Side-chain replacements in an antibody against acylphosphatase

A tryptophan on a surface loop of acylphosphatase is the most distinctive residue of the site considered here. Beside it lie a helix bearing charged side chains and a second loop with a proline and a histidine. The target is eukaryotic, and the binder is an antibody Fv, numbered sequentially along each chain.

Target sequence: MSLRAVEYEVHGIVQGVWFRAHTQDKARQLGVVGWVMNTSQGTVKGEVQGRDAAVEEMKDWLATKGSPHSVIERCEFRNERELEALEYSSFSTKRR

Starting antibody: VH: QVQLVQSGAEVKKPGASVKVSCKASGYTFTKANIHWVRQAPGQGLEWVGWIVIRIDKAFYAQKFRGRVTMTRDTSISTAYMELSRLRSDDTAVYYCARTRRKSYEDMLDYWGRGTLVTVSS VL: QAVLTQPPSVSGAPGQRVTISCTGSSSNIGYDNDVHWYQQLPGTAPKLLIYGDDERASGVPDRFSGSKSGTSASLAITGLQAEDEADYYCQSLDISLNGLVFGGGTQLTVL

All structures and effects described here come from computation, and none has been measured in an experiment. Each variant is compared with the reference, meaning the best design so far.

What happens on changing heavy-chain arginine 54 to glutamine, in CDR-H2? Result: predicted affinity increases. The arginine only grazes target Gly12 and Ile13, whereas glutamine rests against Ile13. A shorter, neutral side chain may suit that hydrophobic neighbour, although contacts also change elsewhere, including a new salt bridge from light-chain Asp53 to target Arg95. This variant becomes the reference.

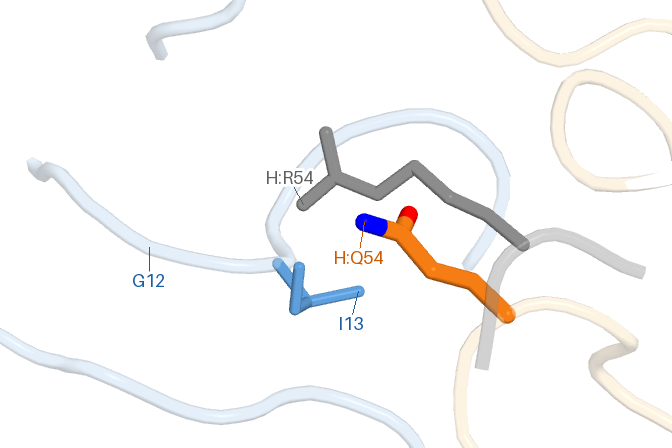
Heavy-chain arginine 54 (gray) to glutamine (orange), with target Gly12 and Ile13 in blue. The close-ups each come from a single predicted structure, whose polar contacts are dashed; a bond that most other predictions lack is treated as absent in the text.

How does the design respond to light-chain isoleucine 95 to aspartate, in CDR-L3? Result: the predicted effect is strongly negative. Isoleucine lies against Ala21, His22 and Asp25 of the target helix. The variant cannot be placed reliably, so its contacts are unknown, but lost packing and repulsion from target Asp25 are plausible causes.

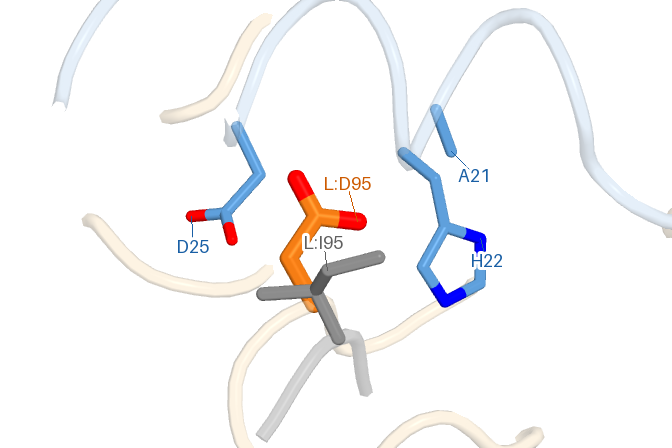
Light-chain isoleucine 95 to aspartate, with target Ala21, His22 and Asp25.

What about light-chain isoleucine 95 to serine? Result: predicted affinity is much lower, and again no dependable binding arrangement emerges. Serine is uncharged, so repulsion cannot explain both outcomes. Losing the hydrophobic bulk that meets the helix is the likelier common cause.

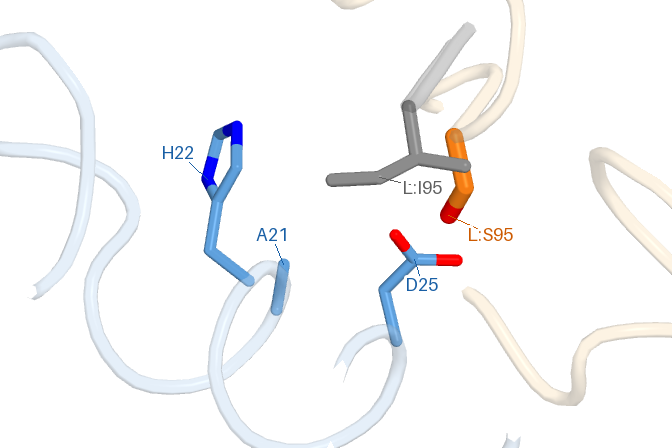
Light-chain isoleucine 95 to serine, beside target Ala21, His22 and Asp25.

In CDR-H3, what follows from heavy-chain lysine 102 to glycine? Result: the replacement is predicted to be helpful. Lysine uses its backbone to hydrogen-bond with target Asn38, and glycine uses its own to reach Arg20. Heavy-chain Ser103 and Tyr104 now settle against target Arg95, while contacts with target Gly16 and Arg96 are lost from heavy-chain Arg101 and Tyr104, respectively. Glycine's flexibility may let the loop sit more comfortably. The replacement is carried forward.

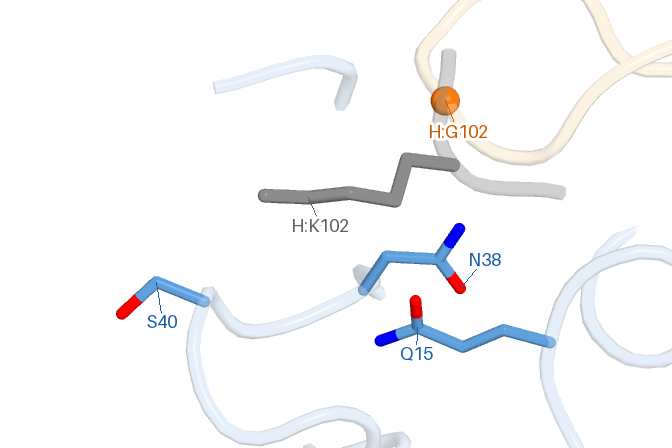
Heavy-chain lysine 102 to glycine, with target Gln15, Asn38 and Ser40.

How does light-chain isoleucine 95 to glutamine fare? Result: predicted affinity decreases. Glutamine hydrogen-bonds to the backbone of target Ala21 but gives up the isoleucine's packing along the helix. The polar contact apparently does not repay that loss.

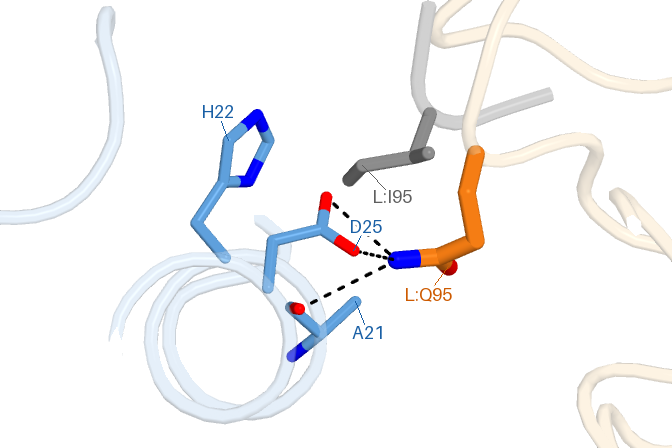
Light-chain isoleucine 95 to glutamine, near target Ala21, His22 and Asp25.

What comes of removing a hydroxyl in CDR-H3, with heavy-chain tyrosine 104 to phenylalanine? Result: predicted affinity is about the same. Either ring lies against target Arg95, suggesting that the hydroxyl adds little. The reference keeps tyrosine.

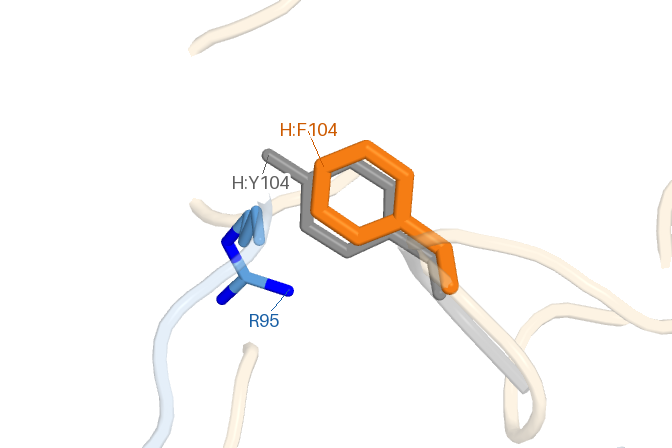
Heavy-chain tyrosine 104 to phenylalanine, with target Arg95.

One position along, what does heavy-chain glutamate 105 to phenylalanine do? Result: it is predicted to be very harmful. Glutamate forms a salt bridge with target Arg20 and hydrogen bonds with Asn38 and the Gly16 backbone. Phenylalanine retains a backbone hydrogen bond to target Trp18 and presses against Trp18, Arg20 and Ala21. Its ring cannot reproduce the carboxylate's polar network, which probably explains the cost.

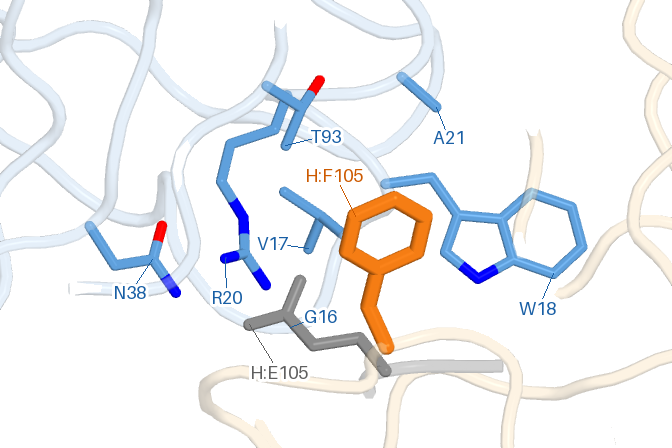
Heavy-chain glutamate 105 to phenylalanine, among target Gly16, Trp18, Arg20, Ala21 and Asn38.

What is the effect of heavy-chain arginine 101 to lysine, also in CDR-H3? Result: the predicted effect is neutral. Both are long and positively charged, and both lean on target Gln15. Arginine stays.

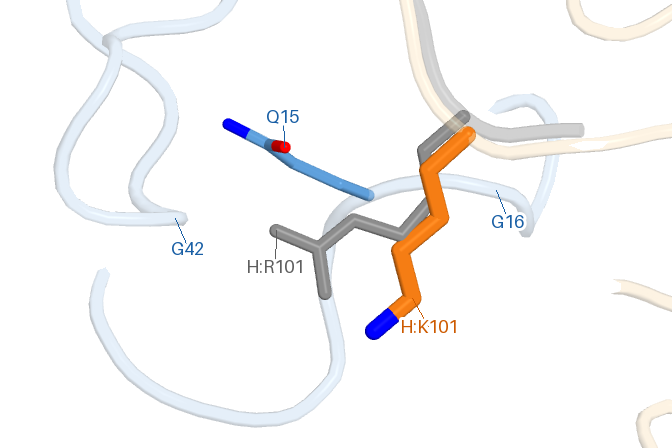
Heavy-chain arginine 101 to lysine, with target Gln15, Gly16 and Gly42.

And heavy-chain arginine 101 to threonine? Result: predicted affinity hardly moves, and the reference stands. Threonine keeps the contact with target Gln15 and adds one with Gly16, so neither length nor charge seems necessary here.

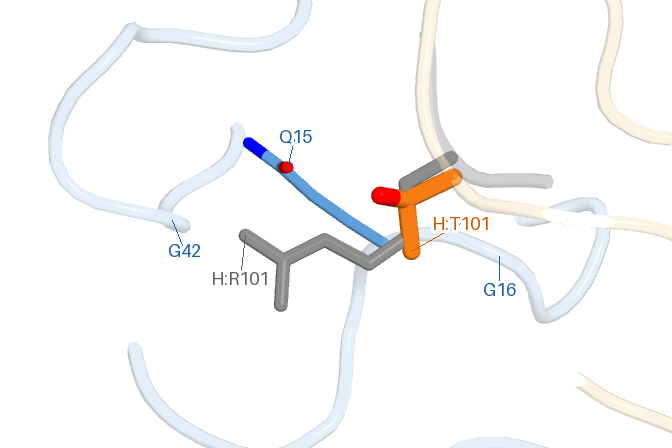
Heavy-chain arginine 101 to threonine, beside target Gln15, Gly16 and Gly42.

In CDR-H2, what happens with heavy-chain lysine 57 to tryptophan? Result: the replacement is predicted to be harmless, with no clear benefit. Lysine scarcely reaches target Pro68, while tryptophan lies against His69 and Val71. The contacts do not explain why this extra packing brings no gain. Lysine is retained.

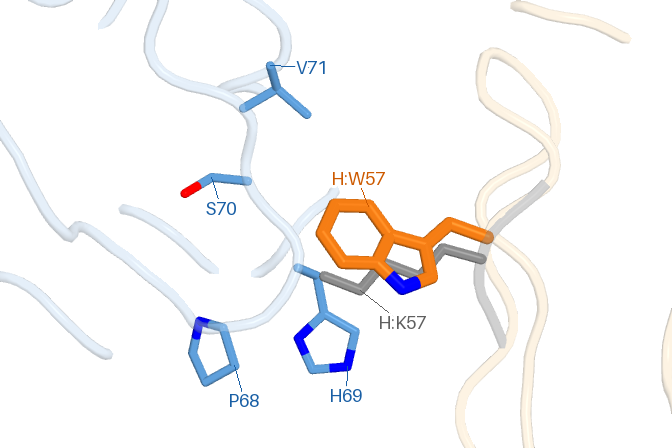
Heavy-chain lysine 57 to tryptophan, with target Pro68, His69, Ser70 and Val71.

How does light-chain leucine 100 to arginine, in CDR-L3, affect the design? Result: predicted affinity decreases sharply. Leucine sits against target Trp18, whereas arginine hydrogen-bonds to the Gly16 backbone. The antibody shifts on the target, parting heavy-chain His35 from target Trp18 and breaking the bond from heavy-chain Asn33 to target Gly16. A long, charged side chain probably fits poorly where a compact hydrophobic one meets the tryptophan.

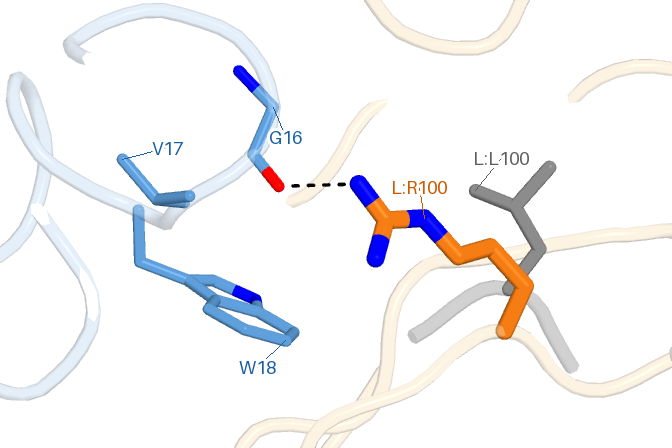
Light-chain leucine 100 to arginine, with the old binder overlaid on the new pose beside target Gly16, Val17 and Trp18.

What about heavy-chain phenylalanine 59 to asparagine, in CDR-H2? Result: predicted affinity is essentially unchanged. Phenylalanine touches target Pro68 and His69, and asparagine only His69. Heavy-chain Val52 and Lys57 gain contact with that histidine as heavy-chain Trp50 and light-chain Asn98 lose it, so the changes may balance. The reference keeps phenylalanine.

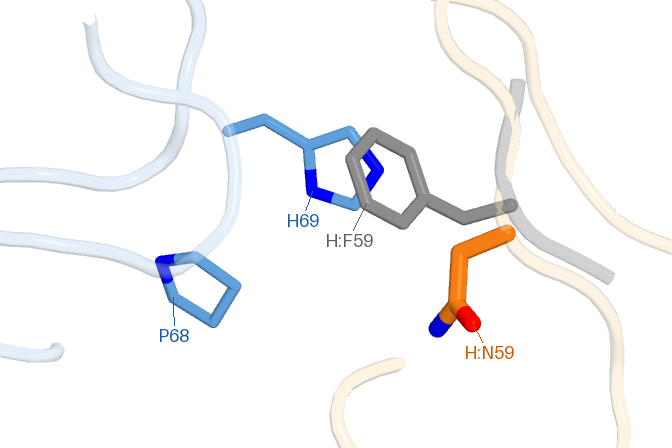
Heavy-chain phenylalanine 59 to asparagine, with target Pro68 and His69.

With heavy-chain Gly102 now in place, what does light-chain isoleucine 95 to serine do? Result: the predicted effect is strongly negative in this background too. Serine holds no lasting contact with the target, where isoleucine spans Ala21, His22 and Asp25. This supports the idea that the helix needs a larger, nonpolar partner.

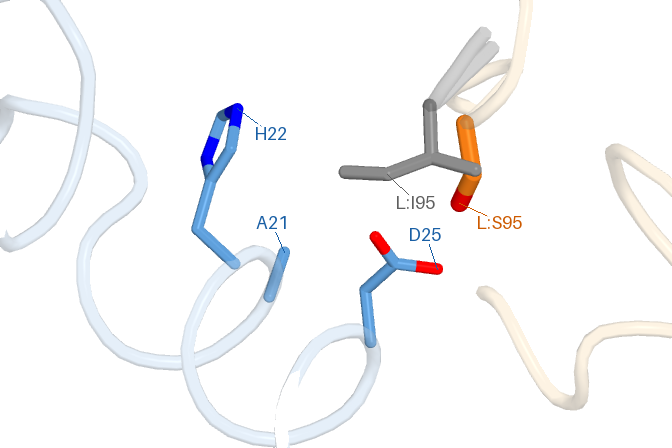
Light-chain isoleucine 95 to serine, with target Ala21, His22 and Asp25.

What follows from heavy-chain aspartate 106 to tyrosine, in CDR-H3? Result: predicted affinity is lower. Aspartate only brushes target Trp18, while tyrosine packs against it. Heavy-chain Trp47 also gains contact with that tryptophan, but heavy-chain His35 loses it. The added ring may disturb an arrangement that already fits well.

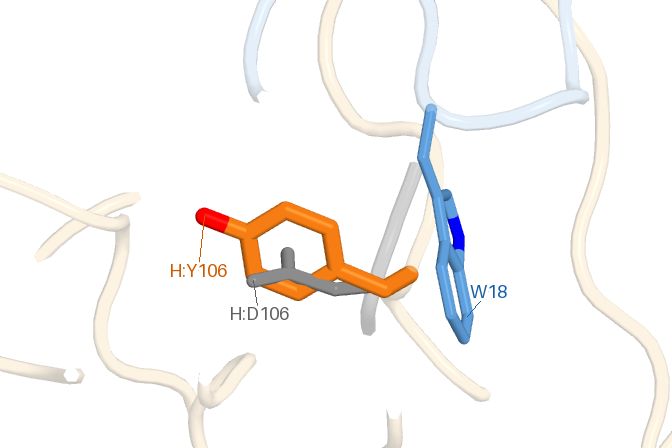
Heavy-chain aspartate 106 to tyrosine, beside target Trp18.

How does heavy-chain arginine 101 to glutamine compare? Result: it is predicted to be harmless, and the reference is unchanged. Glutamine meets target Gln15 as arginine does, again suggesting that the charge is dispensable.

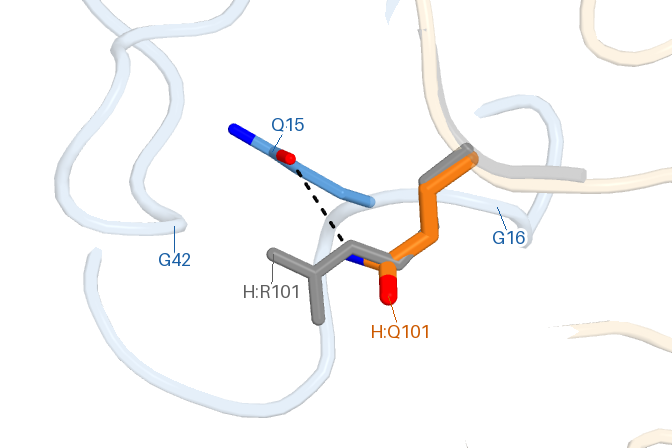
Heavy-chain arginine 101 to glutamine, near target Gln15, Gly16 and Gly42.

In CDR-L1, what comes of light-chain tyrosine 31 to glutamine? Result: the predicted effect is positive. Tyrosine lies against target Asp25 and hydrogen-bonds to its side chain and backbone. Glutamine instead bonds through its own backbone to target Gln24 and Arg28. Removing the ring may let the loop meet the helix more favorably, though the contacts alone do not establish why. This variant becomes the reference.

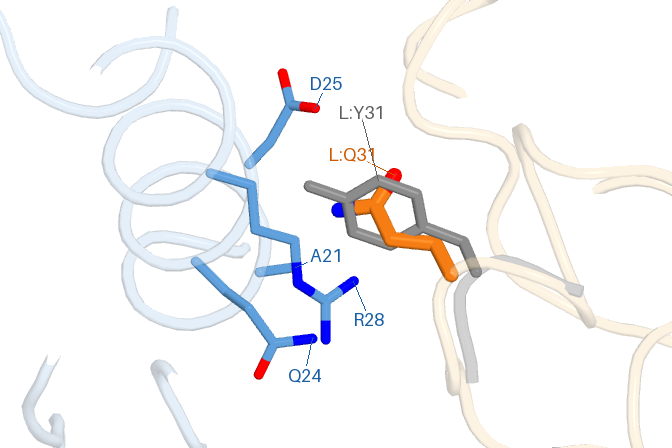
Light-chain tyrosine 31 to glutamine, with target Ala21, Gln24, Asp25 and Arg28.

What if a side chain is removed altogether, with heavy-chain arginine 101 to glycine? Result: predicted affinity stays about level, and arginine remains. Packing against target Gln15 fades to a glancing contact with Gln15 and Gly16. That packing seems to matter little, although new hydrogen bonds from light-chain Gln31 and Asn98 could offset a loss.

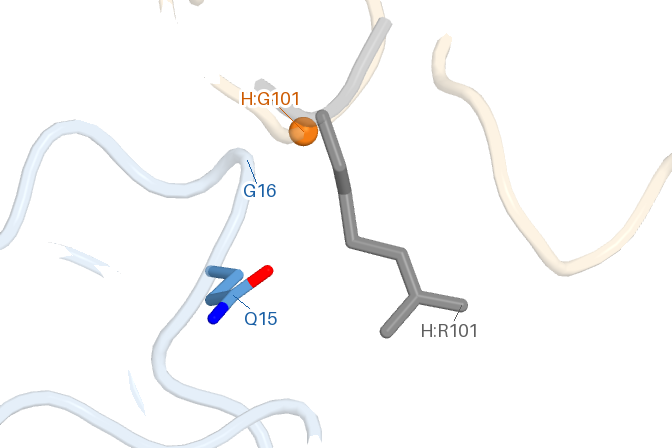
Heavy-chain arginine 101 to glycine, with target Gln15 and Gly16.

How does the design respond to heavy-chain glutamate 105 to tyrosine? Result: predicted affinity is far lower. Tyrosine rests on target Arg20, but the salt bridge is gone, as are the hydrogen bonds to target Gly16, Trp18 and Asn38. A ring appears to be a poor substitute for the carboxylate even when it carries a hydroxyl.

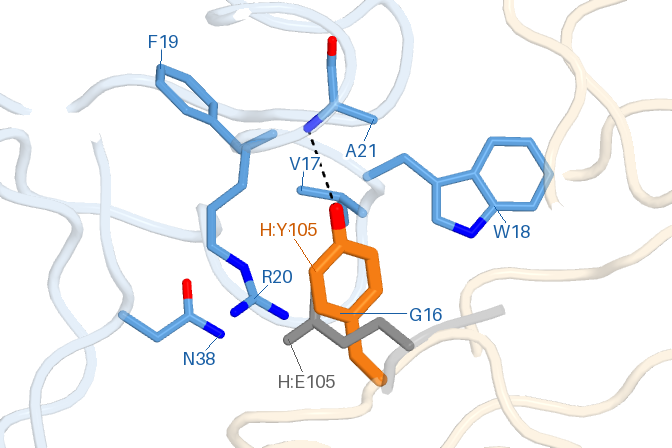
Heavy-chain glutamate 105 to tyrosine, among target Gly16, Trp18, Arg20 and Asn38.

The best design of the series combines heavy-chain arginine 54 to glutamine, heavy-chain lysine 102 to glycine and light-chain tyrosine 31 to glutamine. Its predicted affinity is much higher than that of the starting antibody, and its interface is modelled with confidence.

Best design: VH: QVQLVQSGAEVKKPGASVKVSCKASGYTFTKANIHWVRQAPGQGLEWVGWIVIQIDKAFYAQKFRGRVTMTRDTSISTAYMELSRLRSDDTAVYYCARTRRGSYEDMLDYWGRGTLVTVSS VL: QAVLTQPPSVSGAPGQRVTISCTGSSSNIGQDNDVHWYQQLPGTAPKLLIYGDDERASGVPDRFSGSKSGTSASLAITGLQAEDEADYYCQSLDISLNGLVFGGGTQLTVL

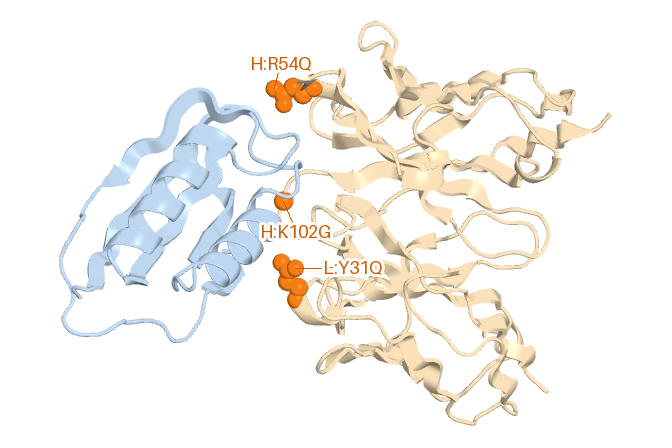
The whole final complex, with the target pale blue, the binder pale orange and the side chains that differ from the start as orange spheres.

What, then, does this target want from a binder? The predictions favor glutamate at heavy-chain 105, where it engages target Arg20, Asn38 and the Gly16 backbone. They also favor aliphatic side chains in CDR-L3: light-chain Ile95 against the helix and light-chain Leu100 against target Trp18. Heavy-chain His35 and Trp50 and light-chain Leu93 complete the modelled surroundings of that tryptophan, though no variant tests them.

Around this core, the predictions prefer glutamine at heavy-chain 54 beside target Ile13, along with glycine at heavy-chain 102 and glutamine at light-chain 31, both of which bond through their backbones. Heavy-chain 101 accepts varied side chains, and heavy-chain 57, 59 and 104 each tolerate the one alternative tried. The choices predicted to be harmful are aromatic rings at heavy-chain 105, tyrosine at heavy-chain 106, polar or acidic residues at light-chain 95 and arginine at light-chain 100. In these models, matching the chemistry of each patch counts for more than adding bulk.